Fitting a nanobody to 6-carboxy-5,6,7,8-tetrahydropterin synthase

How can a binder cover a surface where aromatic rings lie among amides and charges? Rings invite close packing, but polar groups stripped of water need new partners. This is the problem posed by a helix and its neighboring loops on 6-carboxy-5,6,7,8-tetrahydropterin synthase from Gammaproteobacteria. Every structure and binding outcome here comes from computation, not experiment.

Target sequence: MLDNNTFMIKVTIKHAFQAAVSLRNYDGPCAQLHGHTYKVSATFSAIKTTNDMVIDFYEAKKWIEETVKPLDYSHINTVKPFDRINPTSENICYWIYQTLQEKIPNSIAIQSVTLAENDTCHVTYEPDAKNQ

Starting nanobody, which is the initial running best: DVQLVESGGGLVHPGGSLRLSCAASGRLSGVNVMGWFRQAPGKDREFVAAIKWYFGTTYYADSVQGRFTISRDNDKNSVYLQMNSLKPEDTAVYYCAAARSLKRLRKPENVDYWGRGTQVTVSS

Folding the sequences together gives this model.
């Protein structure tokens, strides 16, 4: 059945959380315990197949909030897996992506996750997408 | 794009050990979890073990906890299942599996990639 009156829609949700970190095996100031207001931006996509909402902003905010909850108001170096994995913004960003994958419905794809440690520095993870 | 090739199956006596290997070819981007299922004659495929690729976190079915160990080698794009204290109940075809999340990997219908399987027989 090829009744396909459809198109792709993308939704971006932003969220902030507060955390302390220290980098291991590093000679710079970030080796000392310090804090960030981290800003997460996640872009979701879905194929729109009805006139109704296919990506609910309320639900998407909840996925992100639940994902970062273990990191929020924490010393990230004590939160698994960062008790053994260096809590770089790259590793935290990828961890957020992987954790978010566990929470989203099968019909929803993650296009990207961006993690900013401050106003000027951010890291983005983009998974490979099947023909999208 | 991704192909999974299992090896290491065979016949072993009860109490013995086997090590299964699964080599992945192609690029693993987007595949975050690899693991093993097994299918005994007349039964459905069941989850055995999984490992999250980058961070190394491992997960096991209750029936194999403490006896089986899953591990990975990033350089060889390979996942291993060390099976110790084997029992006749462990007799099955073992399948390598890969998915973008653990939630997906836990259900056979949601697995993104399957291997062809390797036979493990535990018999005296």
């Amino acid at each position: 059945m090829l009744d396909n009156n459809t198109f792709m829609i993308k939704v971006t949700i932003k969220h902030a959380f507060q955390a302390a970190v220290s980098l291991r095996n590093y000679d710079g100031p970030c080796a000392q315990l310090h804090g960030h207001t981290y800003k997460v931006s996640a872009t979701f996509s879905a194929i729109k197949t009805t006139n109704d909402m296919v990506i609910d902003f309320y639900e998407a905010k909840k996925w992100i909030e639940e994902t970062v909850k273990p990191l929020d108001y924490s010393h990230i170096n004590t939160v698994k897996p960062f008790d053994r994995i260096n809590p770089t913004s790259e590793n935290i960003c990828y961890w957020i992506y992987q954790t978010l994958q566990e929470k989203i419905p099968n019909s929803i794809a993650i296009q990207s996750v961006t993690l900013a440690e401050n106003d000027t520095c951010h890291v983005t993870y983009e998974p490979d997408a099947k023909n999208q | 794009d991704v192909q999974l090739v299992e090896s290491g199956g065979g016949l072993v006596h009860p109490g013995g050990s086997l090590r299964l290997s699964c080599a992945a070819s192609g690029r693993l981007s987007g595949v975050n979890v690899m693991g093993w299922f097994r299918q005994a004659p007349g039964k459905d495929r069941e989850f055995v073990a999984a490992i999250k690729w980058y961070f190394g976190t491992t997960y096991y079915a209750d029936s194999v906890q403490g006896r089986f160990t899953i591990s990975r080698d990033n350089d060889k794009n390979s996942v291993y299942l060390q099976m110790n204290s084997l029992k006749p109940e462990d007799t099955a075809v073992y399948y390598c599996a890969a998915a973008r999340s653990l939630k997906r990997l836990r259900k056979p219908e949601n697995v993104d990639y399957w291997g062809r399987g390797t036979q493990v027989t535990v018999s005296s």

Residues are numbered sequentially along each chain, not by an antibody scheme.

The first trial puts glutamate in place of the binder's Thr57, which grazes target Arg84, and histidine in place of its Arg104, which rests on target Asn106 and hydrogen-bonds to its backbone. Is this variant predicted to strengthen or weaken binding? Neither; predicted binding stays about the same, and the starting design remains. Glu57 only brushes the target, while His104 still packs against and hydrogen-bonds to Asn106, so the new residues seem to do much the same jobs as the old.

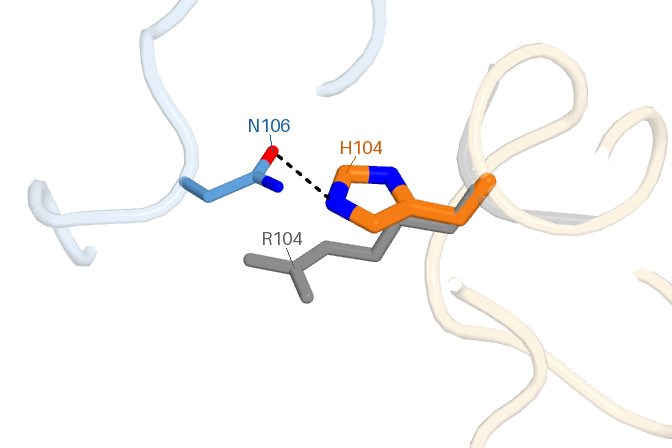
Histidine in place of binder Arg104 near target Asn106, with the old side chain gray, the new one orange and target residues blue. Here and below, any dashes link polar atoms that lie close in one sampled model; the text follows the consensus of the predictions, so the two can differ.

What is the expected outcome of phenylalanine in place of binder Lys52, which forms a salt bridge with target Glu102, together with leucine in place of Ser101, which lies against target Gln101? Binding is probably unchanged, and neither substitution is kept. Phe52 gives up the salt bridge and packs on target Gln98, while Leu101 touches both Gln101 and Glu102. Added packing may roughly offset the lost charge pair.

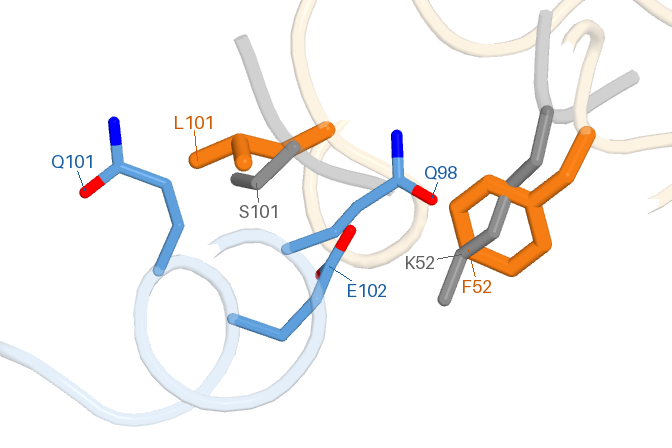
Phenylalanine in place of binder Lys52 and leucine in place of Ser101, with target Gln98, Gln101 and Glu102.

Suppose you are considering a variant with only tyrosine in place of binder Lys52, the partner of target Glu102. Should you expect it to bind better or worse than the running best? Better; predicted binding improves, and Tyr52 is carried forward. Its ring lies on target Gln98 and its hydroxyl hydrogen-bonds to Glu102. Tyrosine probably suits this spot because it combines the packing of phenylalanine with a polar link to the carboxylate.

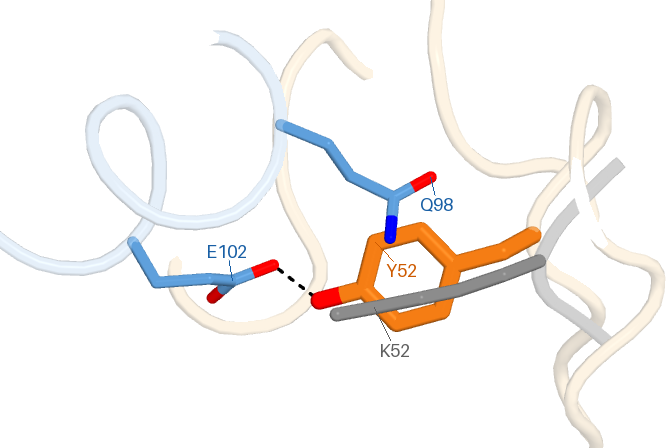
Tyrosine in place of binder Lys52, with target Gln98 and Glu102.

The binder's Gly30, in CDR1, makes only glancing contact with target Tyr97, Pro127 and Asp128. Is serine in its place predicted to strengthen or weaken binding? Neither; the prediction is about the same, so glycine stays. Ser30 merely skims Tyr97, and its hydroxyl appears to find no steady partner in this design.

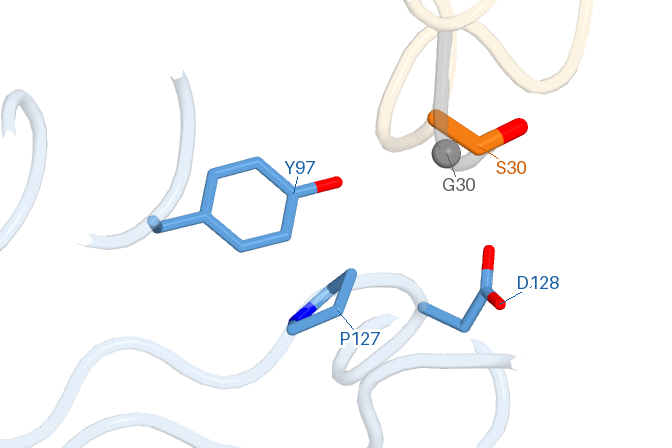
Serine in place of binder Gly30, with target Tyr97, Pro127 and Asp128.

The binder's Phe55 nestles among target Pro81, Ile85, Tyr94, Trp95 and Gln98, and its Leu102 makes a backbone hydrogen bond to target Glu102. What is the expected outcome of asparagine in place of Phe55 with histidine in place of Leu102? Binding is probably greatly diminished, and the pair is dropped. The variant cannot be placed on the target with confidence, so there are no new contacts to read. A small amide seems a poor filler for a largely hydrophobic pocket, but either substitution could be responsible.

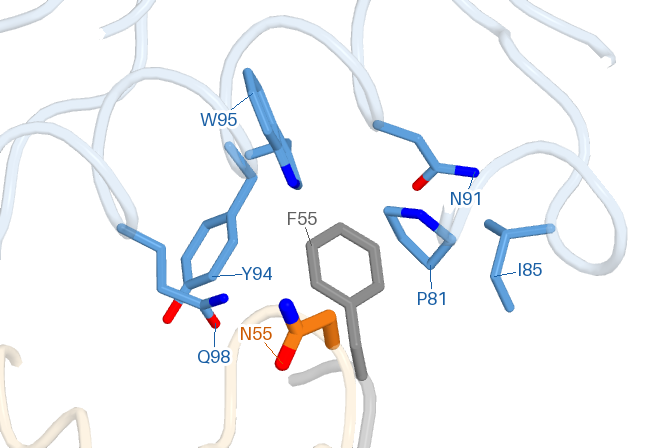
Asparagine in place of binder Phe55, laid onto the earlier design's pose, with target Pro81, Ile85, Asn91, Tyr94, Trp95 and Gln98.

The binder's Asn32 hydrogen-bonds to target Tyr94 and leans on Tyr97. If you order the variant with aspartate in its place, should you expect better or worse binding? Better; modelled binding improves, and Asp32 joins the running best. It hydrogen-bonds to both tyrosines, and binder Arg100 gains hydrogen bonds to target Tyr97 and the backbone of Asp128. A carboxylate is a strong acceptor for tyrosine hydroxyls, and it may also help position the arginine.

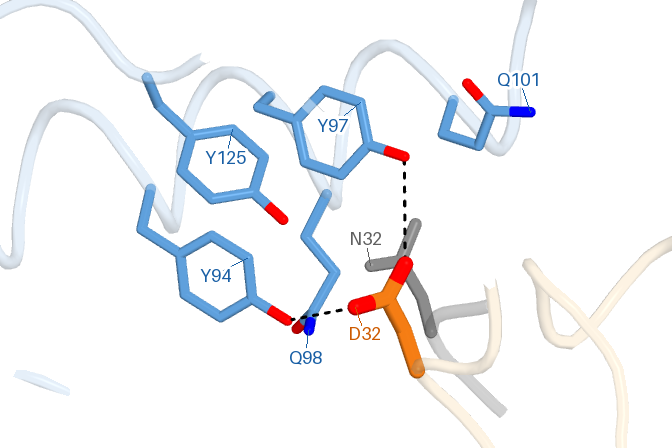
Aspartate in place of binder Asn32, with target Tyr94, Tyr97, Gln98, Gln101 and Tyr125.

The next trial pairs serine in place of binder Gly30, now grazing target Asp128 and Asn131, with leucine in place of Trp53, which has no lasting contact with the target. Is this predicted to strengthen or weaken binding? It is predicted to strengthen it, and both substitutions are carried forward. Ser30 packs on target Lys130 and hydrogen-bonds to Asn131 through backbone and side chain, while binder Arg27, Arg100 and Arg104 gain contacts with the same C-terminal tail. Leu53 stays clear of the target. A better-held tail is a plausible explanation, but serine alone made little difference before Asp32 arrived, and an indirect effect of Leu53 cannot be excluded.

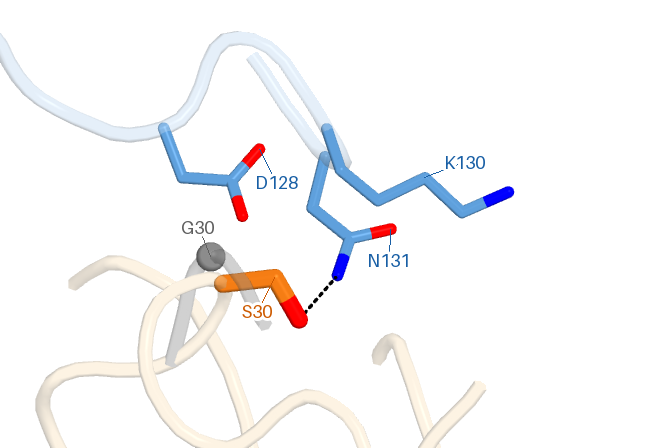
Serine in place of binder Gly30, with target Asp128, Lys130 and Asn131.

The binder's Val31 just reaches target Asn131. Its Lys103 packs on target Glu102, makes a backbone hydrogen bond to it, and hydrogen-bonds to the backbone of target Ile104. What is the expected outcome of tyrosine in place of Val31 with leucine in place of this lysine? Binding probably falls sharply, so the running best stands. Tyr31 finds no steady contact, Leu103 keeps only the backbone bond to Glu102, and binder Arg27 and Ser29 lose contacts with the tail. Removing the lysine's amine or crowding CDR1 with a large ring could each explain the drop.

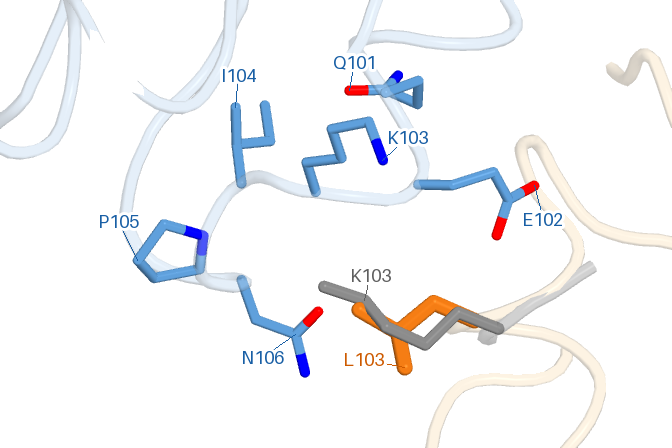
Leucine in place of binder Lys103, with the target's Gln101, Glu102, Lys103, Ile104, Pro105 and Asn106.

Binder Phe55 fills its pocket beside target Tyr94 and Trp95 and makes a backbone hydrogen bond to target Arg84. Would a variant with glutamate in its place be expected to bind better or worse than the running best? Much worse; predicted binding drops steeply, and Phe55 stays. Glu55 gains a salt bridge with Arg84 and a hydrogen bond to target Gln98, but loses the packing on Tyr94 and Trp95. The new polar links apparently cannot pay for the missing ring and for bringing a charge into nonpolar surroundings.

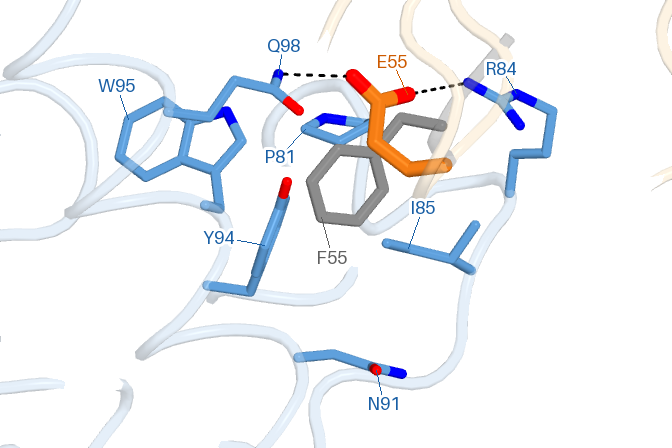
Glutamate in place of binder Phe55, with target Pro81, Arg84, Ile85, Asn91, Tyr94, Trp95 and Gln98.

Is isoleucine in place of binder Phe55, facing that same pocket, predicted to strengthen or weaken binding? It is predicted to weaken it greatly and is not kept. Ile55 packs only on target Pro81 and Ile85, losing Tyr94, Trp95, Gln98 and the backbone bond to Arg84. Hydrophobicity alone seems insufficient: the pocket appears to need the reach and flat face of a ring.

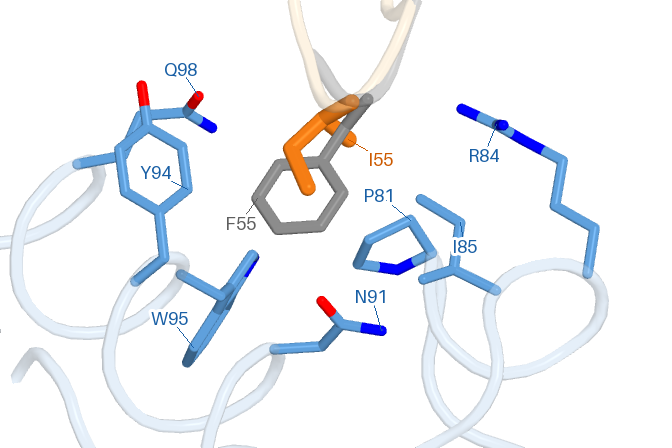
Isoleucine in place of binder Phe55, with target Pro81, Arg84, Ile85, Asn91, Tyr94, Trp95 and Gln98.

The binder's Leu102 engages target Glu102 through a backbone hydrogen bond. What is the expected outcome of lysine in place of this leucine? Binding is probably far weaker, and Leu102 remains. The nanobody shifts on the target, bringing Lys102 against target Tyr94, Tyr97 and Tyr125, while binder Arg27 and Ser29 lose their bonds to target Asp128. The original pose may accommodate a charge here poorly, though the leucine's own contact does not explain why.

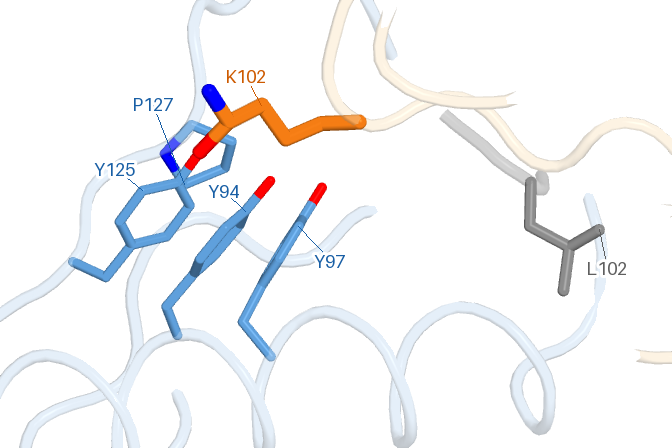
Lysine in place of binder Leu102, with the old binder laid onto the new pose, near target Tyr94, Tyr97, Tyr125 and Pro127.

Binder Arg100 packs on target Gln101 and hydrogen-bonds to Tyr97 and the backbones of Asp128 and Lys130. If you order leucine in its place, should you expect better or worse binding? Worse; computed binding drops, and the arginine stays. Leu100 packs on target Gln101 and Asn131 but has no side-chain donors, and binder Ser30 and Asp32 lose hydrogen bonds too. Arginine probably ties the target's helix and tail into a shared network.

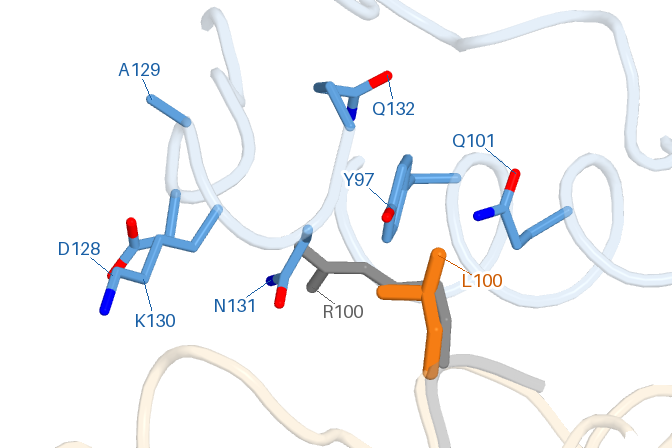
Leucine in place of binder Arg100, with target Tyr97, Gln101 and the stretch from Asp128 to Gln132.

Binder Tyr52 rests on target Gln98 and hydrogen-bonds to Glu102. Is arginine in its place predicted to strengthen or weaken binding? It is predicted to weaken it, so Tyr52 is retained. Arg52 packs on Glu102 and forms a salt bridge with it, but leaves Gln98. As with the original lysine, a charge pair seems to be worth less here than a ring that also hydrogen-bonds.

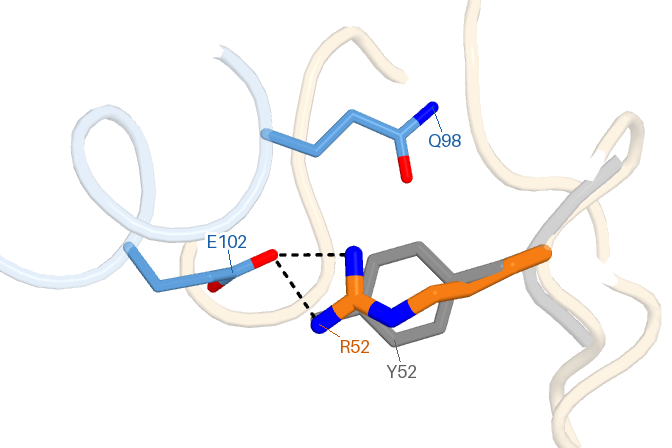
Arginine in place of binder Tyr52, with target Gln98 and Glu102.

What is the expected outcome of phenylalanine in place of binder Tyr113, which both packs on and hydrogen-bonds to target Asn131? Binding is probably diminished, and the tyrosine stays. Phe113 keeps the packing without the hydrogen bond, and binder Ser30 and Arg100 lose contacts with target Lys130. The hydroxyl likely helps hold the tail where other residues can reach it.

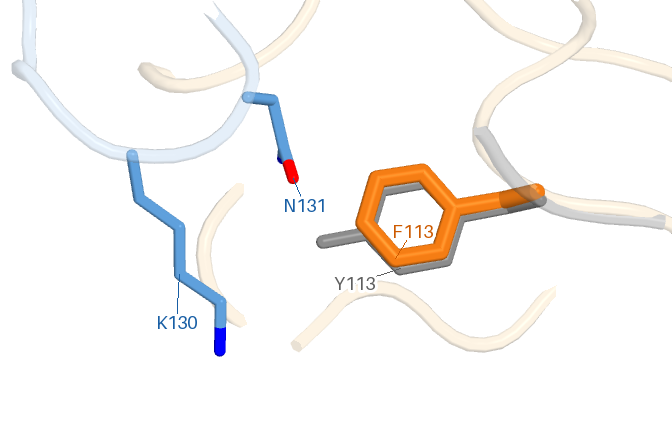
Phenylalanine in place of binder Tyr113, with target Lys130 and Asn131.

Binder Asp32 hydrogen-bonds to target Tyr94 and Tyr97. Would a variant with asparagine in its place be expected to bind better or worse than the running best? Much worse; predicted binding drops markedly, and Asp32 is kept. Asn32 still bonds to both tyrosines, so its own contacts do not explain the loss, although binder Arg27 and Ser30 lose contacts with the tail. Together with the earlier gain from aspartate, this suggests that the charge matters, perhaps by strengthening those bonds or organizing nearby residues.

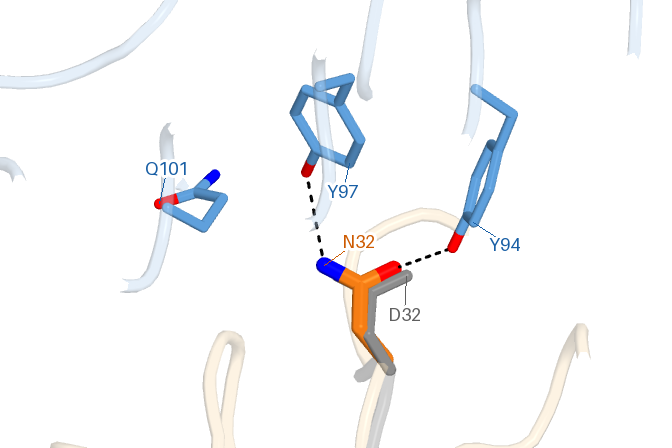
Asparagine in place of binder Asp32, with target Tyr94, Tyr97 and Gln101.

The best design overall carries Ser30, Asp32, Tyr52 and Leu53. Its interface is modelled with confidence, and it is predicted to bind far better than the starting nanobody.

Final sequence: DVQLVESGGGLVHPGGSLRLSCAASGRLSSVDVMGWFRQAPGKDREFVAAIYLYFGTTYYADSVQGRFTISRDNDKNSVYLQMNSLKPEDTAVYYCAAARSLKRLRKPENVDYWGRGTQVTVSS

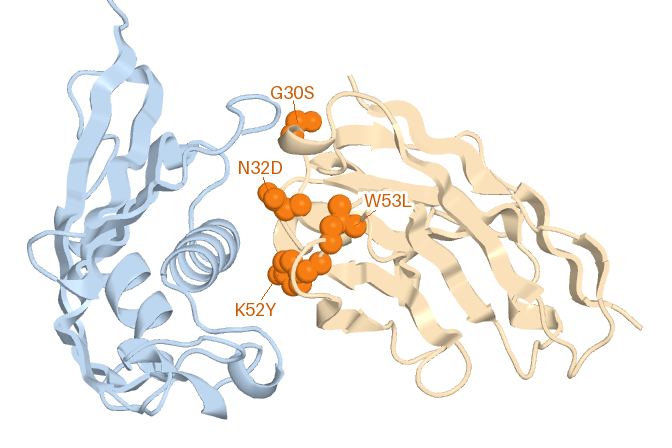
The whole final complex, with the target pale blue, the binder pale orange and side chains that differ from the start as orange spheres.

Along the target's helix, the predictions favor phenylalanine at binder position 55 for the pocket around target Tyr94 and Trp95, aspartate at 32 for the hydroxyls of Tyr94 and Tyr97, and tyrosine at 52 to span Gln98 and Glu102. Toward the target's tail, they favor hydrogen-bond donors: arginine at binder position 100 and tyrosine at 113. They also favor keeping the binder's Leu102. Ser30 with Leu53, and Val31 with Lys103, are supported only as pairs.

The predictions argue against trading the ring at binder position 52 or 55 for a salt bridge, filling the pocket with a smaller aliphatic side chain, neutralizing position 32, putting lysine at 102, or removing the donors that hold the target's tail.